Engineer: The site on the peptidase C3 domain of the genome polyprotein of coxsackievirus A, serotype 16, sets greasy helix and strand residues beside arginines. A binder has to cover the nonpolar surface while accommodating the charges at its edge.

The target sequence is: GPSLDFALSLLRRNIRQVQTDQGHFTMLGVRDRLAILPRHSQPGKTIWVEHKLINVLDAVELVDEQGVNLELTLVTLDTNEKFRDVTKFIPETITGASDATLVINTEHMPSMFVPVGDVVQYGFLNLSGKPTHRTMMYNFPTKAGQCGGVVTSVGKIIGIHIGGNGRQGFCAGLKRGYF

The starting nanobody is: EVQLVESGGGLVQPGRSLTLSCAASGFIVLFYIMGWYRQAPGKQRELVAAILLNDTYYIDSVRGRFTISRDNAKNSIYLQMNSLRPEDTALYYCARIVVTSSGDDDDNYWGQGTQVTVSS

Computed backbone of the complex, before any changes:
Amino acid sequence: GPSLDFALSLLRRNIRQVQTDQGHFTMLGVRDRLAILPRHSQPGKTIWVEHKLINVLDAVELVDEQGVNLELTLVTLDTNEKFRDVTKFIPETITGASDATLVINTEHMPSMFVPVGDVVQYGFLNLSGKPTHRTMMYNFPTKAGQCGGVVTSVGKIIGIHIGGNGRQGFCAGLKRGYF
Amino acid sequence: EVQLVESGGGLVQPGRSLTLSCAASGFIVLFYIMGWYRQAPGKQRELVAAILLNDTYYIDSVRGRFTISRDNAKNSIYLQMNSLRPEDTALYYCARIVVTSSGDDDDNYWGQGTQVTVSS
Repeated sequence: GPSLDFALSLLRRNIRQVQTDQGHFTMLGVRDRLAILPRHSQPGKTIWVEHKLINVLDAVELVDEQGVNLELTLVTLDTNEKFRDVTKFIPETITGASDATLVINTEHMPSMFVPVGDVVQYGFLNLSGKPTHRTMMYNFPTKAGQCGGVVTSVGKIIGIHIGGNGRQGFCAGLKRGYF
Repeated sequence: EVQLVESGGGLVQPGRSLTLSCAASGFIVLFYIMGWYRQAPGKQRELVAAILLNDTYYIDSVRGRFTISRDNAKNSIYLQMNSLRPEDTALYYCARIVVTSSGDDDDNYWGQGTQVTVSS
């Protein structure tokens, strides 16, 4: 059906397995050579994307108007691959959802789908000692290794998974204007 | 270790039904794309049906005749095959599907296969 088709299309064309010095993460390719990762993945001058070592031409850590961490790093990749433009699936404002699915694609968790349920505005999160804004929450016991996972609902891309506490998961909310 | 074990194949007459079962271990089937593939002699292996959460997929030649389902408690998937035809004869494989940019199935996790033969 439409949900399966959307998820398969994302995995084929936009959602990649990556490795940084910090471990394994899911990466969302957004358009052209632009992709997004959790800030704590700390991409260096190179990252592994699937089975290739790729140069990072630029890395921008996003902050809000007050300079507070948003836990997202936009990377420009030295790759011949141009990502399908998925910005149309990202809302114009950071928006929660009901019945969301977290899409994870790492070497250790390839093509994994976690039904995280309802995603609600959360706002401020102390992410391991780092104040972080514009987060959303889901009542699902997410696990280490799932960061970078793409939060989807009804054909929309609404967040990037950035952490959890064993009972709840948290994502950085996405809006189209970031891209 | 990921393991997939199919059962339920056999020899049946045209128009009859079979149910294939696939018991999975080493992972939770709910969280993954699961599918049934088939390979007839001399042909390439083809996806027949897939399931993810509450969504299903079928190729045109089996739509309306075959039904894929999942039992979370038994960590298993099934393929109900009705109105079987001789062209459904094949070795049927259960798979945990790994989606790749090329669209190939090389990274899938496969079972051993179960033979379905539809003949008079």

How do they meet?

Analyst: The structures are computed, so every effect on binding is a prediction rather than a measurement. Numbering is sequential along each chain, with no antibody scheme. The binder's CDR1 lies against target Ser111 to Pro115, with a backbone hydrogen bond from its Phe31 to target Phe113. CDR2 covers target Leu4, Phe113 and Pro115, while CDR3 reaches target Leu11, Arg12 and Pro110.

Engineer: Binder Ile33, in CDR1, rests on target Phe113. Does I33L show enhanced affinity over the starting design?

Analyst: No, predicted affinity is comparable, so isoleucine stays. Leucine only grazes target Leu4, Leu8, Ser111 and Phe113, and CDR2 loses some contacts with the target's N-terminus. Moving the branch point apparently gives no better fit.

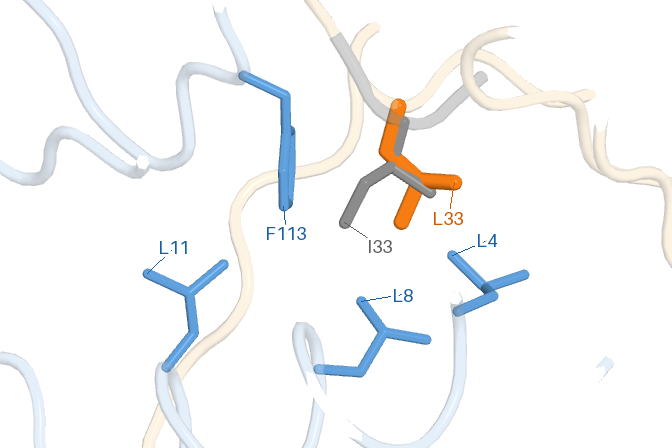
I33L with target Leu4, Leu8, Leu11 and Phe113, showing the old side chain in gray, the new in orange and target residues in blue. Only one of the repeated predictions is pictured each time, with dashes for its possible hydrogen bonds; only those that persist from model to model count as bonds in the text.

Engineer: In CDR3, Thr100 brushes target Arg12. Would T100D outcompete the running best?

Analyst: Plausibly not; the models look evenly matched, and the swap is dropped. Aspartate lightly touches target Arg12 and Glu50, so attraction to one may be offset by repulsion from the other.

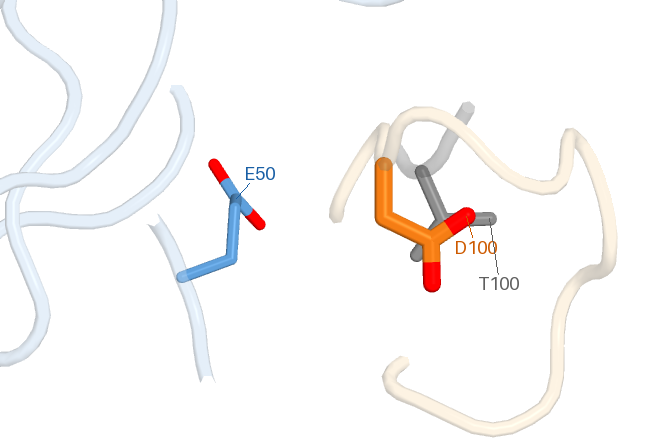
T100D beside target Glu50.

Engineer: Leu53 of CDR2 sits against target Thr101 and Pro115. Briefly, L53V and binding?

Analyst: Impairs it, by prediction, so leucine stays. Valine makes no lasting target contact, although binder Ile33 picks up target Leu4 and Leu8. One carbon shorter, valine probably cannot reach the patch that leucine covers.

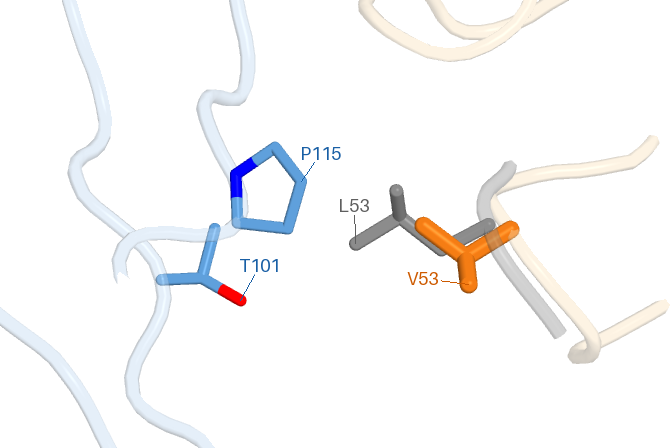
L53V with target Thr101 and Pro115.

Engineer: Ser102 in CDR3 has no consistent contact with the target. Might S102K bind more poorly?

Analyst: No, it is expected to bind better, and it becomes the running best. Lysine only skims target Arg12, and binder Asp55 stops packing against target Ser3, so the contacts don't explain the gain. One possibility is that lysine tempers the negative charge of the binder's nearby run of aspartates.

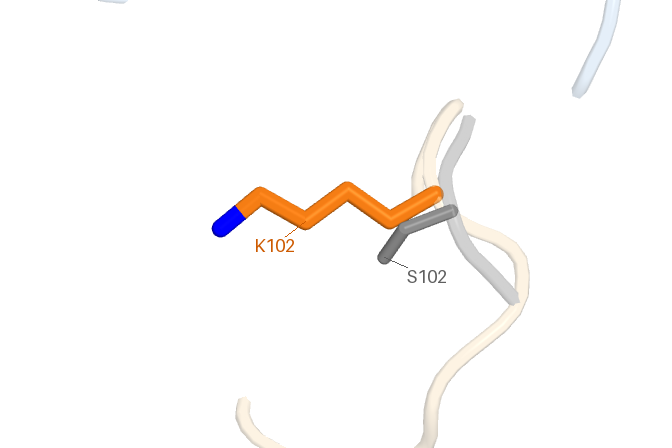
Close-up of the binder's S102K swap.

Engineer: With Lys102 in place, binder Thr100 still just reaches target Arg12. Does T100Y enhance affinity?

Analyst: No, computed affinity is comparable, and threonine remains. Tyrosine lies against target Gln17 and Glu50, and its backbone hydrogen-bonds to target Arg12. Binder Phe31, Ile33 and Leu53 gain packing, while binder Thr56 loses its backbone bond to target Gly1. Stripping water from polar partners may cost what the added contact earns.

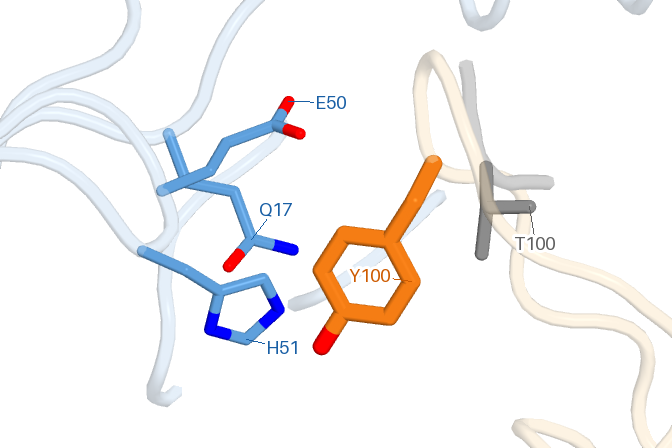
T100Y near target Gln17, Glu50 and His51.

Engineer: Asp55 in CDR2 touches target Gly1 and Leu4 and hydrogen-bonds to their backbones. Would D55F outcompete the running best?

Analyst: Plausibly not; they are predicted to be level, so aspartate is kept. The ring packs against target Ser3 and Leu4, and binder Phe31 gains target Phe140, but the aspartate's hydrogen bonds go, as does binder Thr56's. It looks like an even trade of polar for nonpolar contact.

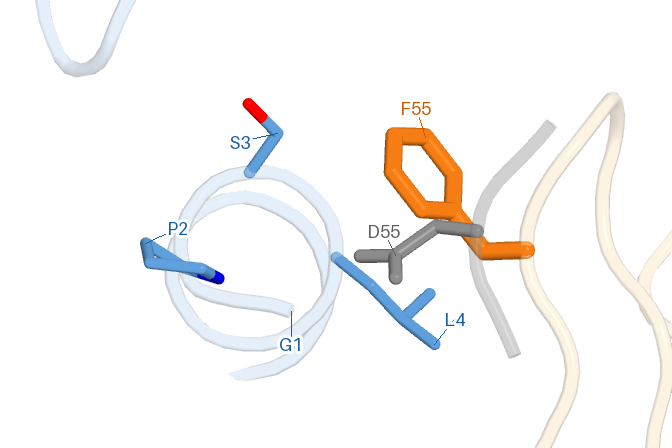
D55F with target Gly1, Pro2, Ser3 and Leu4.

Engineer: Ala50, also in CDR2, makes no regular target contact. What does A50L do to binding?

Analyst: It has no predicted effect and is set aside. Leucine reaches target Leu4, and binder Phe31, Leu53 and Asp55 add packing, while binder Thr56 again loses its bond to target Gly1. There seems to be room here, but little reward for filling it.

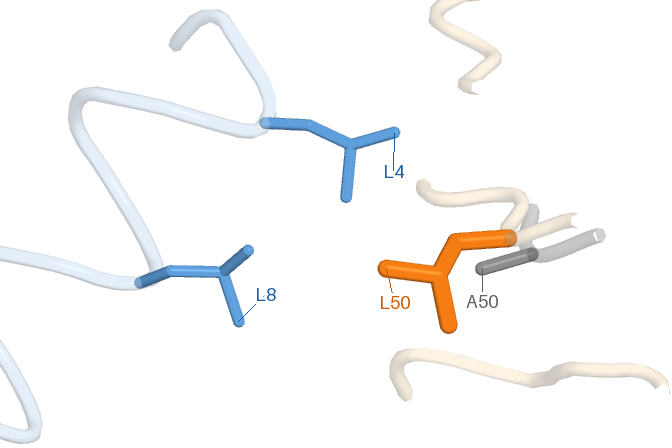
A50L alongside target Leu4 and Leu8.

Engineer: Leu30 in CDR1 also lacks a stable partner on the target. Might L30I bind more poorly?

Analyst: No, binding is expected to be similar, and the running best stands. Isoleucine grazes target Phe113, probably too lightly to matter. Binder Phe31 gains target Phe140, while CDR2 gives up contacts with target Gly1 and Leu4.

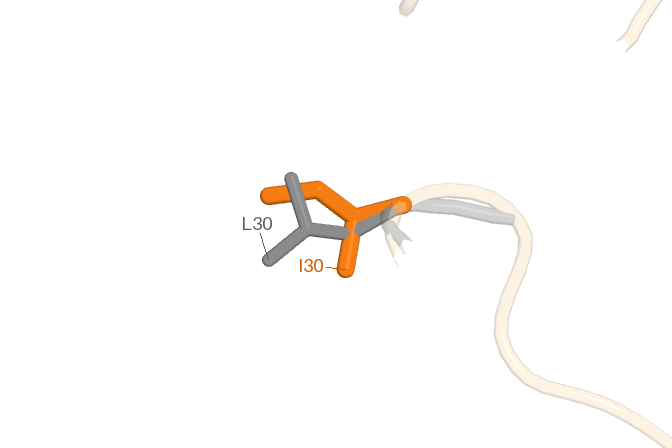
Close-up of the binder's L30I swap.

Engineer: Tyr32 of CDR1 leans on target Ser111 and Met112. Does Y32F show enhanced affinity over the running best?

Analyst: Yes, slightly enhanced in the prediction, so it is carried forward with Lys102. Phenylalanine touches the same target residues. The ring seems to do the work, and may be a little easier to bury without its hydroxyl.

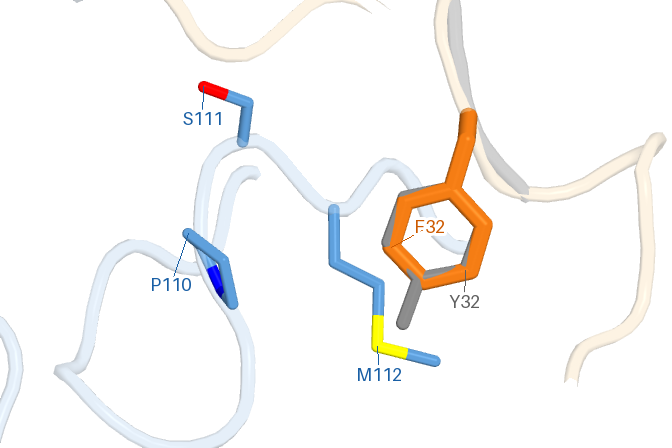
Y32F with target Pro110, Ser111 and Met112.

Engineer: Val99 in CDR3 packs against target Leu11 and Arg12, and its backbone hydrogen-bonds to target Ser111. Would V99E outcompete the new running best?

Analyst: Plausibly not; the prediction is a draw, so valine stays. Glutamate keeps those contacts, adds target Leu8 and forms a salt bridge with target Arg12. Binder Phe31, Ile33 and Leu53 also gain packing. The cost of placing a charge beside leucines may cancel the bridge.

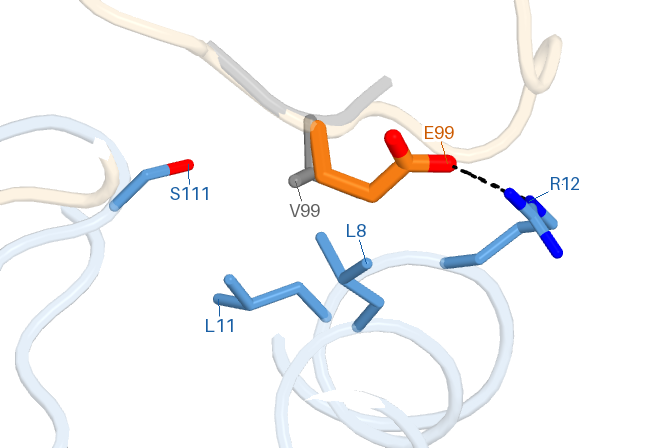
V99E among target Leu8, Leu11, Arg12 and Ser111.

Engineer: Further along CDR3, Ser101 makes glancing contact with target Arg12 and Arg16. Briefly, S101Q and binding?

Analyst: No computed effect, so serine remains. Glutamine rests on target Arg16 and hydrogen-bonds to target Glu81, while its backbone and that of binder Lys102 bond to target Arg12. Target Leu4 gains binder Ile33 but loses packing from binder Asp55. The new bonds may merely replace bonds to water.

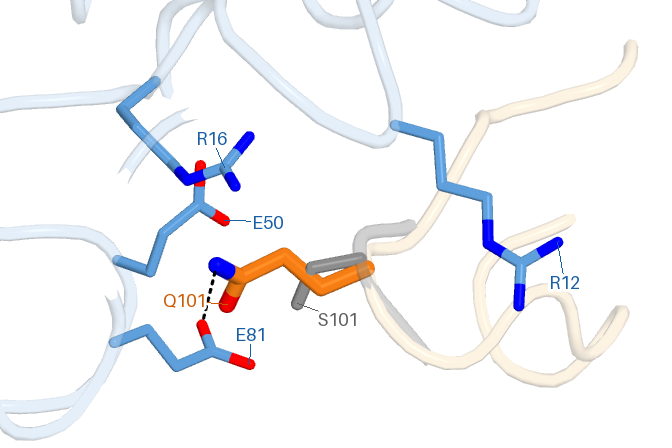
S101Q with target Arg12, Arg16, Glu50 and Glu81.

Engineer: Phe31 in CDR1 covers target Met112, Phe113 and Pro115, besides making its backbone bond. Might F31N bind more poorly?

Analyst: No, similar binding is expected, though the swap isn't adopted. Asparagine keeps target Met112 and the backbone pairing, and adds a hydrogen bond to the backbone of target Phe113. That bond, with extra packing by binder Ile33 and Leu53, may make up for the ring.

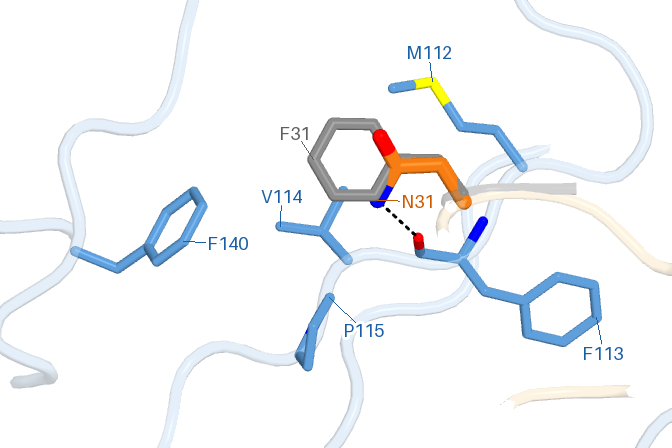
F31N with target Met112 through Pro115 and Phe140.

Engineer: This step returns to binder Leu30, still without a firm target contact. Does L30F enhance affinity?

Analyst: Yes, predicted affinity rises slightly, making this the running best. The ring reaches target Pro115, and neighboring binder Phe31 gains target Val114 and Phe140. Aromatic faces pack well against proline, and this one probably spans a gap that leucine and isoleucine don't.

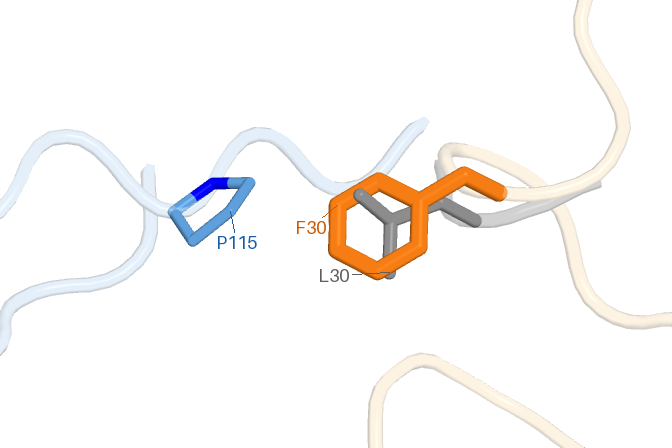
L30F beside target Pro115.

Engineer: Binder Phe31 now contacts target Met112, Val114, Pro115 and Phe140, and still pairs with the backbone of target Phe113. Would F31L outcompete the running best?

Analyst: No, the prediction is that it would probably lose, so phenylalanine stays. Leucine retains only target Met112 and the backbone bond. Binder Leu53 loses target Pro115, and binder Ile33 exchanges target Leu8 for Leu4. Leucine may give up the ring's coverage without asparagine's compensating bond, although the asparagine variant lacks binder Phe30, which clouds the comparison.

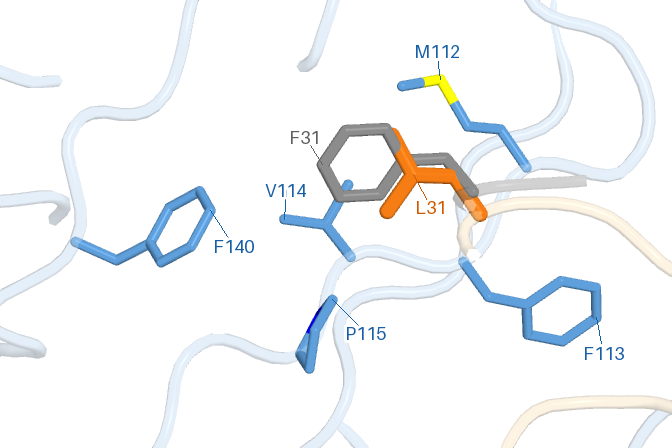
F31L with target Met112 through Pro115 and Phe140.

Engineer: Leu52 in CDR2 bridges target Leu4 and Phe113. What about L52I and binding?

Analyst: No effect in the models, and leucine is retained. Isoleucine holds the same partners, while binder Leu53 gains target Phe113 and binder Arg96 gains target Pro110. Either isomer appears to fit this nonpolar spot.

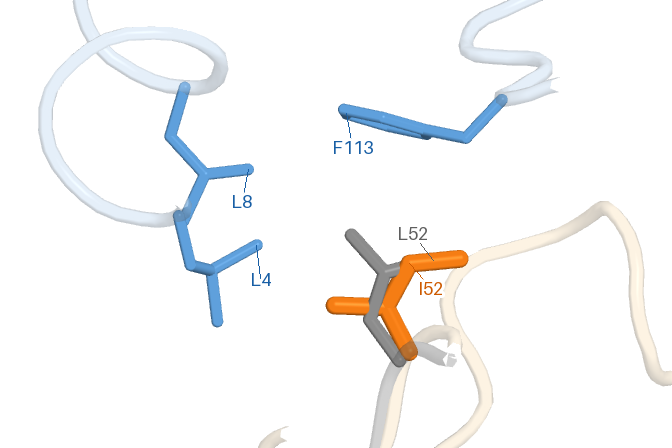
L52I with target Leu4, Leu8 and Phe113.

Engineer: Gly103 in CDR3 lies just within reach of target Arg12. Might G103D bind more poorly?

Analyst: Yes, poorer binding is expected, so glycine stays. Aspartate packs against target Arg12 without a salt bridge, and binder Arg96 gains target Pro110, neither of which explains the loss. The loop may need glycine's flexibility, or suffer from another acid beside its aspartates.

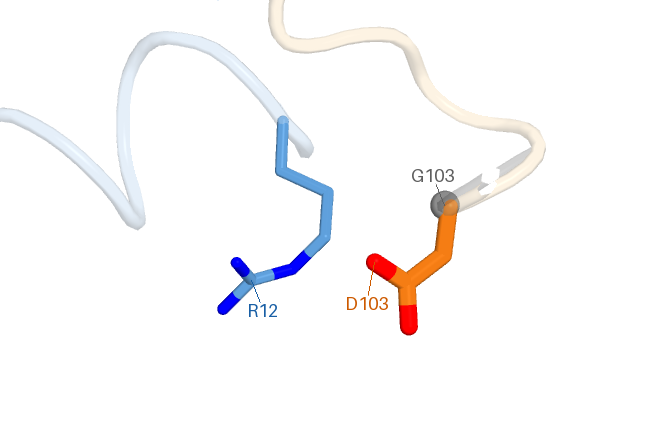
G103D next to target Arg12.

Engineer: Ile97, near the start of CDR3, only brushes target Ser111. Does I97L show enhanced affinity?

Analyst: No, predicted affinity is diminished, and the swap is dropped. Leucine touches target Ser111 just as faintly. Binder Asp55 gains contacts with target Gly1 and Ser3, but binder Phe31 loses target Val114 and Phe140, and binder Ile33 loses target Leu8. Isoleucine may therefore help support CDR1 from within the nanobody.

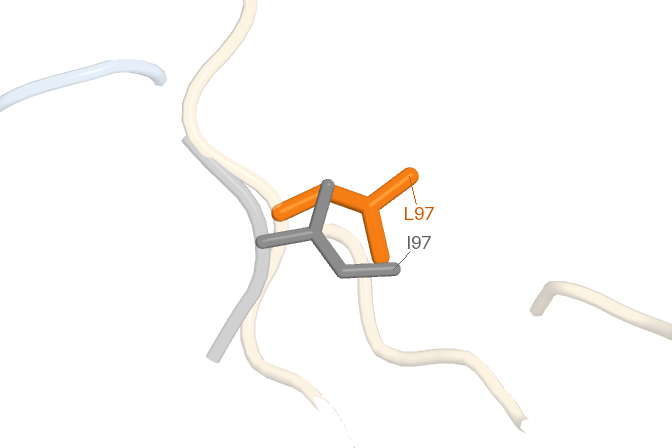
Close-up of the binder's I97L swap.

Engineer: Which design comes out best overall?

Analyst: The one carrying S102K, Y32F and L30F. It is predicted to bind far better than the start, with a confidently modeled interface.

Its sequence is: EVQLVESGGGLVQPGRSLTLSCAASGFIVFFFIMGWYRQAPGKQRELVAAILLNDTYYIDSVRGRFTISRDNAKNSIYLQMNSLRPEDTALYYCARIVVTSKGDDDDNYWGQGTQVTVSS

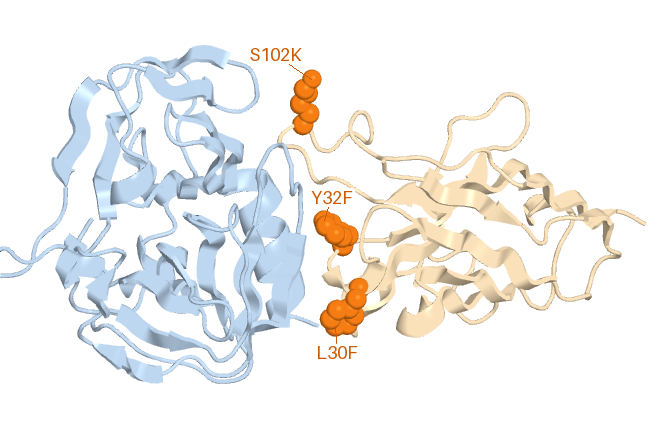
The final complex, with the target pale blue, the binder pale orange and the side chains changed by L30F, Y32F and S102K as orange spheres.

Engineer: So what does this target want from a binder?

Analyst: The predictions favor an aromatic CDR1 along the target's strand. Binder Phe30 meets target Pro115, and binder Phe32 meets target Met112. Binder Phe31 covers target Met112, Val114, Pro115 and Phe140 while pairing with the backbone of target Phe113.

Around that, they favor aliphatic side chains with enough reach: binder Ile33 and Leu52 over target Leu4, Leu8 and Phe113, binder Leu53 on target Pro115, and binder Val98 and Val99 against target Pro110, Leu11 and Arg12. Hydrogen bonds link binder Tyr57 to target Asp5 and the backbone of binder Val99 to target Ser111. In CDR3 they prefer Ile97, Lys102 and Gly103, though these hardly touch the target.

They argue against shortening binder Leu53, against leucine at binder position 97 and probably at 31, and against aspartate at 103. Extra hydrogen bonds or a salt bridge around target Arg12 bring no predicted gain, so added contact alone is a poor guide to a better design.